Q: Here are the two sequences to start from. The target is a protein of the alkyl hydroperoxide reductase/thiol specific antioxidant/Mal allergen family, possibly a single domain of it, and the binder is a 66-residue minibinder.
Target: MKKTVLLLFLNFSVITINAQTAPTKADDDRGYIVKVGDLAPDNFSLKLTNGKTTTLKELHGKVVVLQFTASWCSVCRTEMPHLQKDVWEANQNKDLVLIGVDRDERLDKVQKFHADMKITYPLALDPGADIFGLFADKKSGVTRNVVIGRDGRIAFLTRLYSPTEFTAMVKVIDGLLANTSASAN
Starting binder: QISISEIIRLMMLIRRLEKVEERAERAGGKDDGGRDDDDDDDDDEYERDQLKDELEQLLLEILERQ

Predicted complex (target, then binder):
């Protein structure tokens, strides 16, 4: 019994130091492959439903939000009006880009989804969930947002739709937009 | 607190997910020679992902109400 207390005391000292500066944790428990602070995977193209293509490399210097979604996703459908209003519309005159990445659906289905949801931010195709699989385990659930700062590093991750986590995401986005420097703060 | 309607919803989501997992095992999730190019696997995969998100979302909503 008391030998276990000694080992816990040593570990407690290390934990105490890290807890003073600890970022968000538990992202690994939610099926993410990436974590806050990582350079976002960027070896892919975002093929938008309007025929245009972009990349995270081209968007460097802007705040980029990737919404992972699908037309069959009811949680996504619940969240999308909030993304439209509080992320996209709220930041129209700022260096914000919001792109929905539609998991493994054909163009016509994604175009209909875009129209049905009455959103004005673009959707991109993700055949085979290949883009999704760079950020999260392909067997895990789709409803996610990835916030990428101006330096290309992941600044925030969401899973499902929690109004508390969504509000926290909006605050992170606001902070990133208020900082016009590409350097780390 | 969890309501009776939420308990029923959880039970139905779990039951549907179990059925989807059973179909996936028959069609191609196991190595018993089931090389089925039938689109049932794709339908089961979509439905599995949908049900997982709905189940996890319902649990999240219940826990946040605490």
């Amino acid at each position: 019994m008391k030998k276990t207390v000694l080992l816990l005391f040593l570990n407690f000292s290390v934990i105490t130091i890290n807890a003073q500066t600890a970022p968000t944790k538990a992202d690994d428990d939610r099926g993410y492959i990436v974590k806050v602070g990582d350079l976002a995977p960027d070896n892919f193209s975002l093929k938008l439903t309007n025929g245009k293509t972009t990349t995270l490399k081209e968007l460097h210097g802007k705040v980029v939000v990737l919404q992972f979604t699908a037309s069959w996703c009811s949680v996504c459908r619940t969240e999308m009006p909030h993304l439209q209003k509080d992320v996209w519309e709220a930041n129209q005159n700022k260096d914000l880009v919001l792109i929905g990445v539609d998991r493994d659906e054909r163009l016509d289905k994604v175009q209909k989804f875009h129209a049905d949801m009455k959103i004005t931010y673009p959707l991109a195709l993700d055949p085979g969930a290949d883009i999704f699989g760079l950020f999260a385990d392909k067997k895990s659930g789709v409803t996610r947002n990835v916030v990428i700062g101006r330096d290309g590093r992941i600044a925030f991750l969401t899973r499902l739709y929690s109004p508390t986590e969504f509000t926290a995401m909006v605050k992170v986005i606001d902070g990133l937009l208020a900082n016009t420097s590409a350097s780390a703060n | 607190q969890i309501s009776i309607s939420e308990i029923i919803r959880l039970m139905m989501l779990i039951r549907r997910l179990e059925k989807v997992e059973e179909r996936a095992e028959r069609a191609g999730g196991k190595d018993d020679g089931g090389r089925d190019d039938d689109d049932d696997d794709d339908d089961d995969e979509y439905e599995r992902d949908q049900l997982k998100d709905e189940l996890e979302q319902l649990l999240l909503e219940i826990l946040e109400r605490q």
Where on the target does the binder sit?

A: In the predicted complex, the binder's second helix makes all the listed contacts. Near its start, Tyr46, Asp49 and Gln50 lie against the target's Trp72, a loop residue. Tyr46 also hydrogen-bonds to the backbone of the target's Asp104, and Asp49 forms a salt bridge with Arg103. Mid-helix, Asp53 reaches the 141–143 loop and pairs with Arg159, which Glu56 also engages. Glu54 hydrogen-bonds to Ser74. Further along, Gln57 and Leu60 cover Leu160 and its neighbors, and Glu64 hydrogen-bonds to Ser162. No experiment has checked any of this: the structures and the outcomes below are all computed.

Q: Take p.Tyr46Leu/Glu64Gln first. What does it do?

A: It changes both ends of the contact helix: Tyr46, with its Trp72 packing and Asp104 hydrogen bond, and Glu64, with its hydrogen bond to Ser162. This mutant is less likely to bind, by the model, so the starting design remains the best so far. Gln64 still hydrogen-bonds to Ser162. Leu46 still packs on Trp72 but loses Asp104, perhaps because leucine's side chain has no polar group to offer. The two mutations are not separated here.

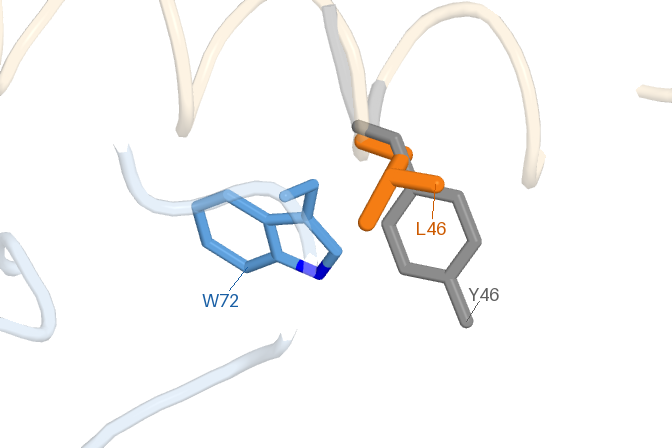
The binder mutation p.Tyr46Leu beside the target's Trp72, with the old side chain in gray, the new one in orange and the target in blue. Throughout, dashed lines are the polar contacts of just the one model drawn; the text follows the consensus of the predictions, so the two can differ.

Q: And p.Ser5Ala/Gln50Lys, also on the starting design?

A: Ser5 is on the first helix and has no steady contact with the target. Gln50 packs on Trp72. The model rates this mutant more likely to bind, and it becomes the best design so far. Lys50 packs on Trp72 just as Gln50 did, so the contacts don't explain the gain. Lysine's positive charge beside an aromatic ring may help, but Ser5Ala came along too, and the whole pose shifts.

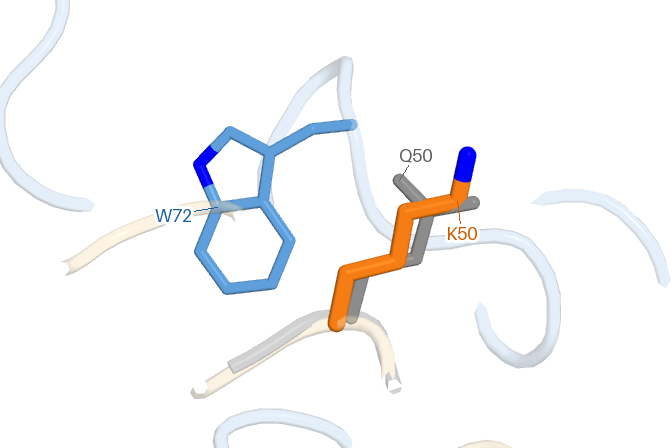
The binder mutation p.Gln50Lys at the target's Trp72.

Q: With Ala5 and Lys50 in place, what about p.Gln1His/Glu64Leu?

A: Gln1, at the binder's loose start, touches nothing steadily, while Glu64 holds its hydrogen bond to the target's Ser162. With both changed, the mutant is far less likely to bind, by the model, and is dropped. Leu64 keeps only a faint contact with Ser162, and Asp53 no longer packs on Leu160. A likely factor is that leucine cannot hydrogen-bond to the serine, though His1 was changed at the same time.

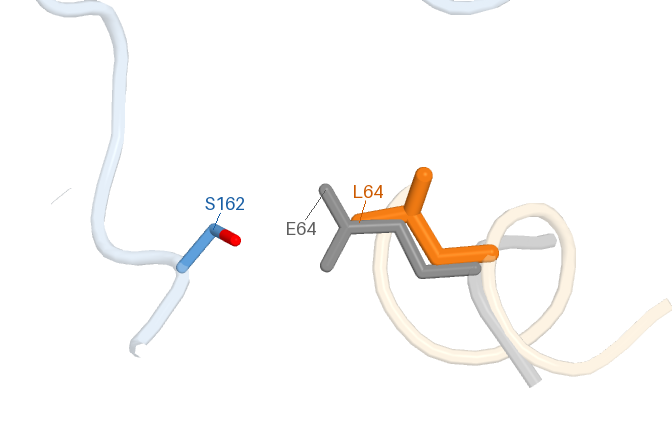
The binder mutation p.Glu64Leu near the target's Ser162.

Q: What happens with p.Tyr46Leu/Gln57Phe?

A: In the best design so far, Tyr46 packs on Trp72 and hydrogen-bonds to both the backbone and the side chain of Asp104. Gln57 packs on the target's Val75, Leu160 and Tyr161 and hydrogen-bonds to the backbone of Tyr161. By the model, binding becomes far less likely, and the best design stands. The prediction gives no trustworthy placement for this mutant, so its new contacts can't be read. Phenylalanine's inability to replace glutamine's hydrogen bond may contribute, but Leu46 could share the blame.

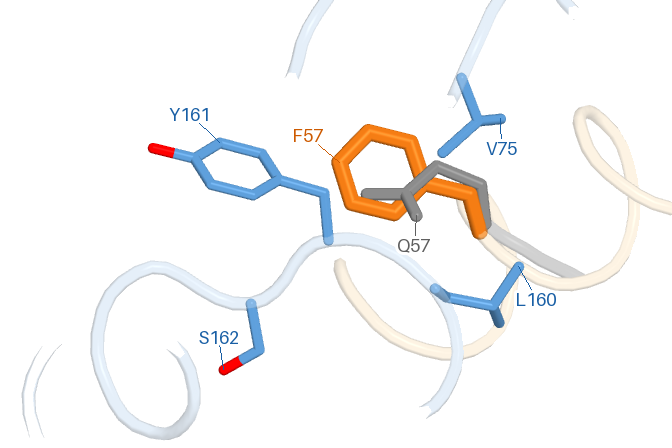
The binder mutation p.Gln57Phe, laid onto the earlier design's pose, with the target's Val75, Leu160, Tyr161 and Ser162.

Q: Now p.Lys52Arg/Glu54Lys?

A: Lys52 makes only a slight contact with the target's Lys139, and Glu54 hydrogen-bonds to Ser74. The mutant comes out less likely to bind, by the model, and isn't kept. Arg52 actually gains a hydrogen bond to the backbone of Lys139, while Lys54 rests against Ser74 without the old hydrogen bond. That loss may outweigh the gain, but the pose also moves and the two mutations can't be told apart.

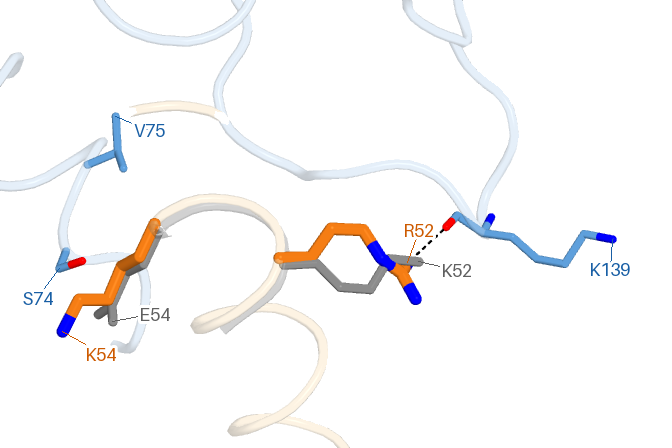
The binder mutations p.Lys52Arg and p.Glu54Lys with the target's Ser74, Val75 and Lys139.

Q: What if two tryptophans go in, as p.Tyr46Trp/Asp53Trp?

A: Tyr46 has its Trp72 and Asp104 contacts. Asp53 hydrogen-bonds to Thr143, forms a salt bridge with Arg159 and packs on Leu160. The predicted chance of binding falls far, so the best design so far is unchanged. The model finds no dependable pose, which leaves the new contacts unknown. Tryptophan carries no negative charge to pair with Arg159, a plausible part of the problem at position 53, but the mutant doesn't isolate it.

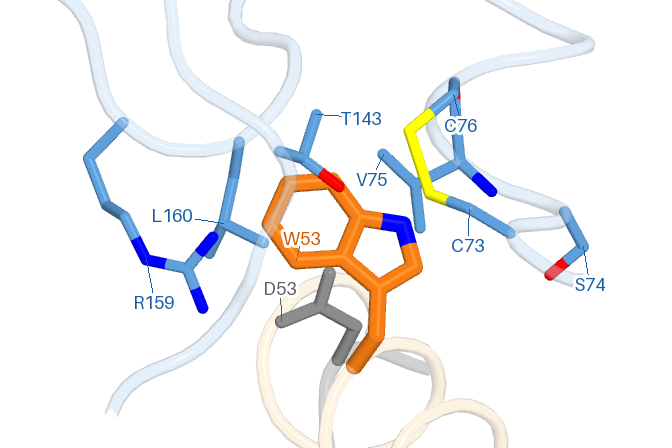
The binder mutation p.Asp53Trp, laid onto the earlier design's pose, with the target's Cys73, Ser74, Val75, Cys76, Thr143, Arg159 and Leu160.

Q: How about p.Tyr46Gln/Asp49Ala?

A: Both residues pack on the target's Trp72, and Tyr46 adds its hydrogen bonds to Asp104. Asp49's salt bridge with Arg103, present at the start, is no longer seen in the best design so far. This mutant is more likely to bind, by the model, and takes over as the best. Gln46 and Ala49 both still pack on Trp72, though the Asp104 hydrogen bonds are gone. Elsewhere, Asp53 now packs on Val142 and Glu56 on Leu160. Removing an unpaired charge at position 49 may help, but neither mutation can claim the gain alone.

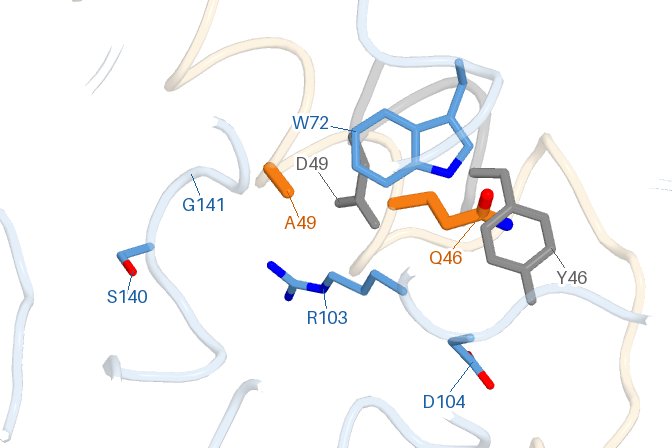
The binder mutations p.Tyr46Gln and p.Asp49Ala with the target's Trp72, Arg103, Asp104, Ser140 and Gly141.

Q: On that new background, what does p.Asp31Asn/Asp53Asn do?

A: Asp31 is in the binder's loop, away from the target. Asp53 now packs on Gly141 and Val142, hydrogen-bonds to Thr143 and to the backbone of Val142 and Thr143, and forms a salt bridge with Arg159. The mutant is less likely to bind, by the model, and is set aside. Asn53 keeps hydrogen bonds to Thr143, Arg159 and the backbone of Val142, but loses the packing and the salt bridge. Asparagine's lack of charge probably matters. Lys52 and Glu56 also lose contacts as the pose shifts.

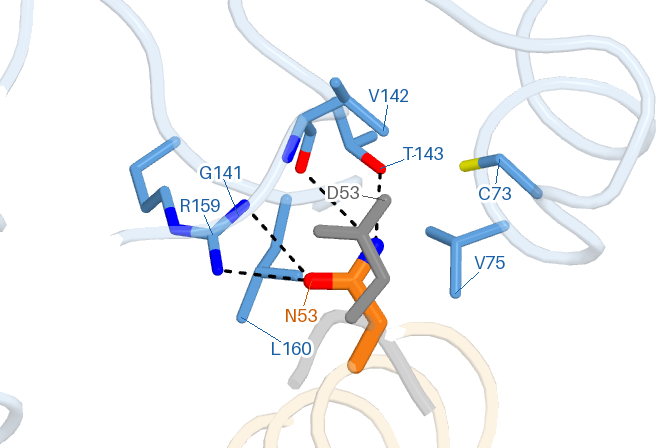
The binder mutation p.Asp53Asn with the target's Cys73, Val75, Gly141, Val142, Thr143, Arg159 and Leu160.

Q: And p.Ile7Met/Asp53Tyr?

A: Ile7, on the first helix, has no steady target contact; Asp53 has the full set just described. Here the model makes binding far less likely, and the best design so far stays. No reliable pose emerges, so Tyr53's contacts are unknown. Tyrosine, normally uncharged, can't replace aspartate's salt bridge with Arg159, which may be part of the reason. Met7 remains a possible contributor.

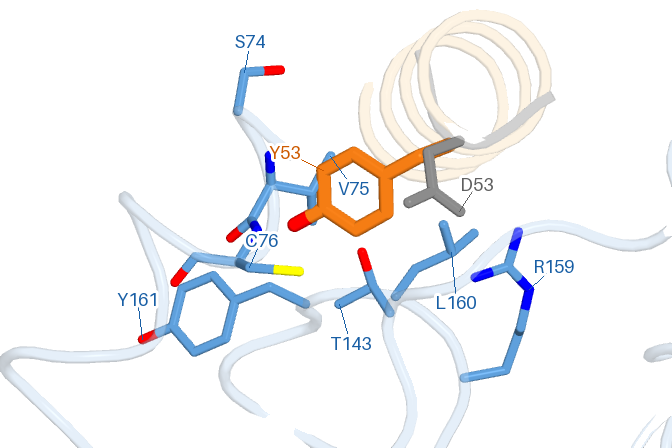
The binder mutation p.Asp53Tyr, laid onto the earlier design's pose, with the target's Ser74, Val75, Cys76, Thr143, Arg159, Leu160 and Tyr161.

Q: What about two leucines that don't touch the target, in p.Leu55Arg/Leu63Gln?

A: Both are on the contact helix but make no steady contact with the target. Even so, the mutant is far less likely to bind, by the model, and is rejected. Arg55 and Gln63 touch nothing steadily either, and Asp53 loses its packing on Val142. The direct contacts don't explain so large a drop. Perhaps these leucines help hold the binder itself together, which polar side chains would disturb.

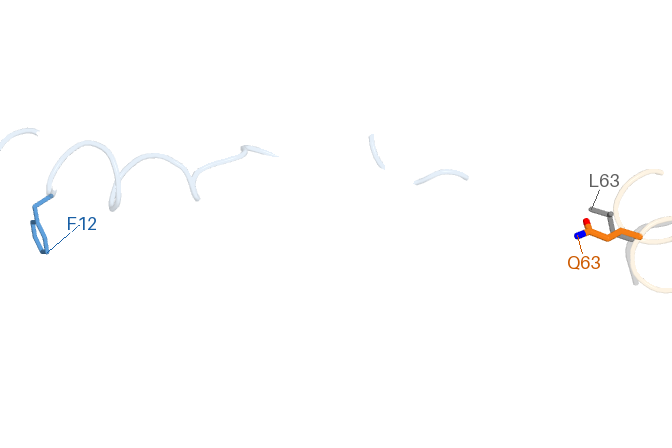
The binder mutation p.Leu63Gln with the target's Phe12.

Q: Next, p.Asp39Glu/Gln46Asn?

A: Asp39 is in the loop, clear of the target, and Gln46 packs on Trp72. This mutant is about as likely to bind as the best design so far, by the model, so nothing is carried forward. Asn46 still packs on Trp72 and adds hydrogen bonds to the target's Arg103 and Asp104. Those extra bonds bring no predicted advantage, and the contacts don't show why.

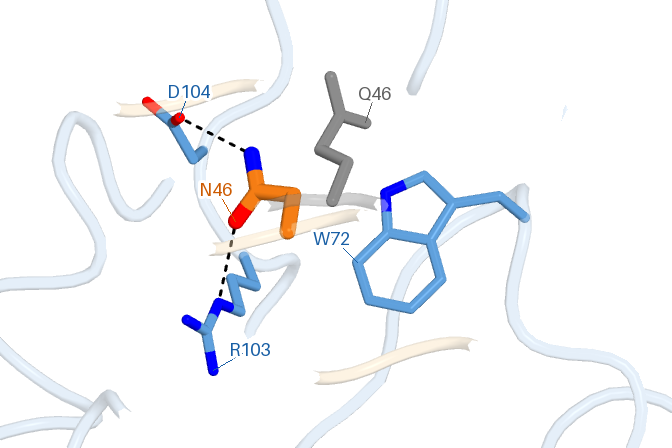
The binder mutation p.Gln46Asn with the target's Trp72, Arg103 and Asp104.

Q: Does p.Met11Asn/Gln57Glu behave any differently?

A: Met11 is on the first helix without a steady target contact. Gln57 lies against Val75, Leu160 and Tyr161 and hydrogen-bonds to the backbone of Tyr161. The mutant is far less likely to bind, by the model, leaving the best design as it was. Its pose is too uncertain to read contacts from. Glutamate would put a negative charge against a largely nonpolar patch, a possible cost, but Asn11 may also matter.

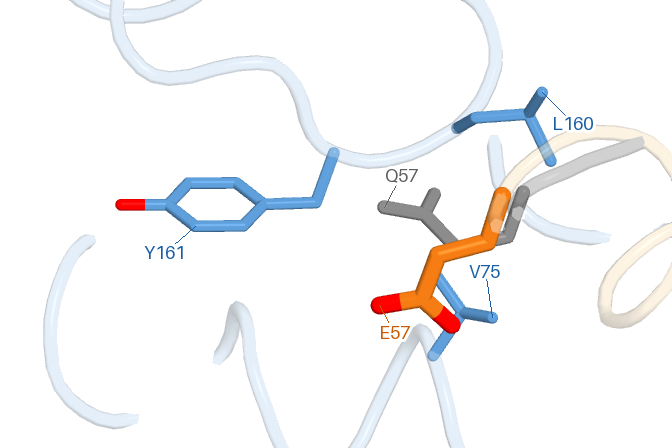
The binder mutation p.Gln57Glu, laid onto the earlier design's pose, with the target's Val75, Leu160 and Tyr161.

Q: Position 63 again, this time p.Asp39Asn/Leu63Arg?

A: Neither Asp39 nor Leu63 steadily touches the target. The model sees no real change in the likelihood of binding, and the best design so far is kept. Asn39 and Arg63 make no steady contact either, although the pose shifts. Since arginine is tolerated at 63 here, suspicion for the earlier Leu55Arg/Leu63Gln drop leans toward position 55, without settling it.

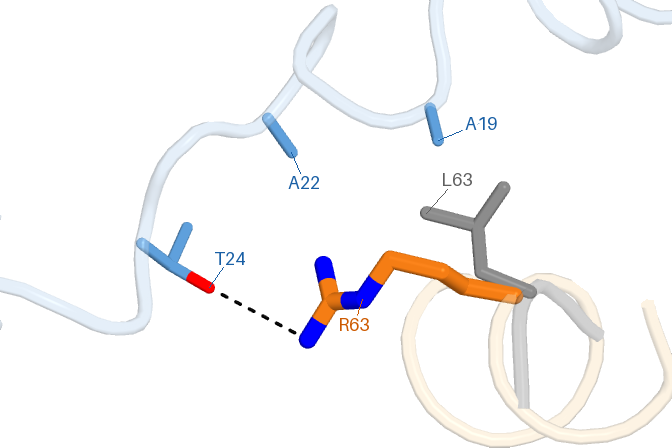
The binder mutation p.Leu63Arg with the target's Ala19, Ala22 and Thr24.

Q: What does the conservative-looking p.Arg48Lys/Leu60Val do?

A: Arg48 grazes the target's Lys139, while Leu60 packs on Leu160 and Ser162. The mutant is far less likely to bind, by the model, and is discarded. Lys48 loses its slight contact, Val60 has only weak contact with Leu160 and Ser162, and Asp53 no longer packs on Val142. Valine is smaller than leucine, so it probably covers less of this patch, though Lys48 can't be excluded.

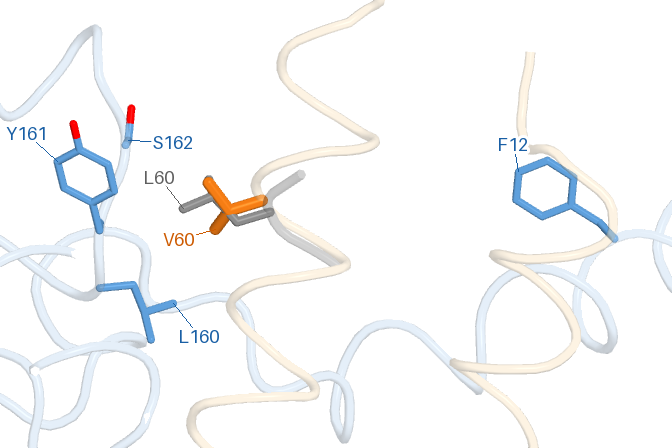
The binder mutation p.Leu60Val with the target's Phe12, Leu160, Tyr161 and Ser162.

Q: And p.Asp37Tyr/Gln57Trp?

A: Asp37 is a loop residue with no steady target contact, and Gln57 has its packing and its hydrogen bond to the backbone of Tyr161. This mutant is less likely to bind, by the model, and the best design so far holds. Trp57 keeps all of those contacts and adds Thr78, yet Asp53 loses its packing on Val142. Tryptophan's bulk may disturb the fit nearby, but Tyr37 is a second unknown.

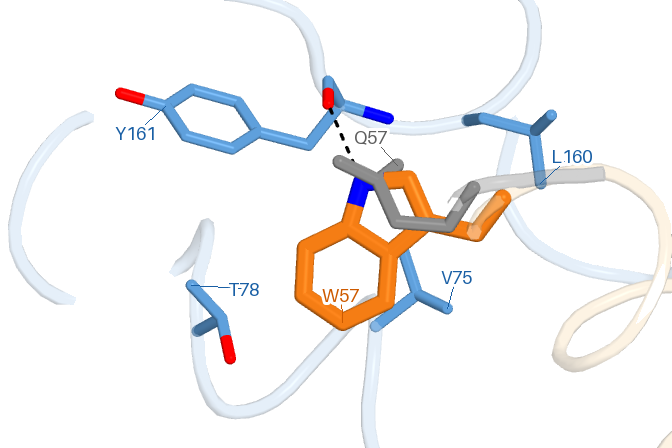
The binder mutation p.Gln57Trp with the target's Val75, Thr78, Leu160 and Tyr161.

Q: Which design is the overall best, then?

A: The one carrying p.Ser5Ala/Tyr46Gln/Asp49Ala/Gln50Lys. It is far more likely to bind than the starting design, by the model, and its predicted interface is confident.
Final binder: QISIAEIIRLMMLIRRLEKVEERAERAGGKDDGGRDDDDDDDDDEQERAKLKDELEQLLLEILERQ

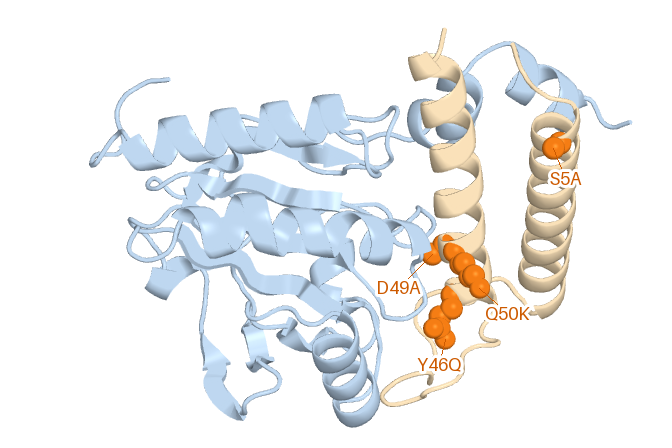
The whole final complex, with the target in pale blue, the binder in pale orange and the side chains that differ from the start as orange spheres.

Q: What does this target want from a binder?

A: The predictions favor one helix with a different job at each stretch. Beside the target's Trp72, they favor a polar, uncharged residue at 46: glutamine and asparagine score alike, while leucine and tryptophan appear only in poorer mutants. Ala49 and Lys50 suit the same area, though each arrived with a partner.

At 53, keep aspartate, which serves both Arg159 and the 141–143 loop. Asparagine, tryptophan and tyrosine all come with losses, each alongside another mutation. Glu56 also pairs with Arg159, and Lys52 hydrogen-bonds to the backbone of Lys139; Glu56 was never varied, and Lys52 only together with Glu54.

At 57, glutamine combines packing with a hydrogen bond to the backbone of Tyr161, and phenylalanine, glutamate and tryptophan all sit in poorer mutants. At 60, leucine looks better than the smaller valine. At 64, favor a side chain that can hydrogen-bond to Ser162: glutamate does, and glutamine keeps the bond, though its only mutant was poorer overall.

Avoid trading these polar contacts for greasy or bulky side chains, and be wary of charge at Leu55, even though it doesn't touch the target. Because every mutant paired two mutations, these are leanings to test one at a time, not rules.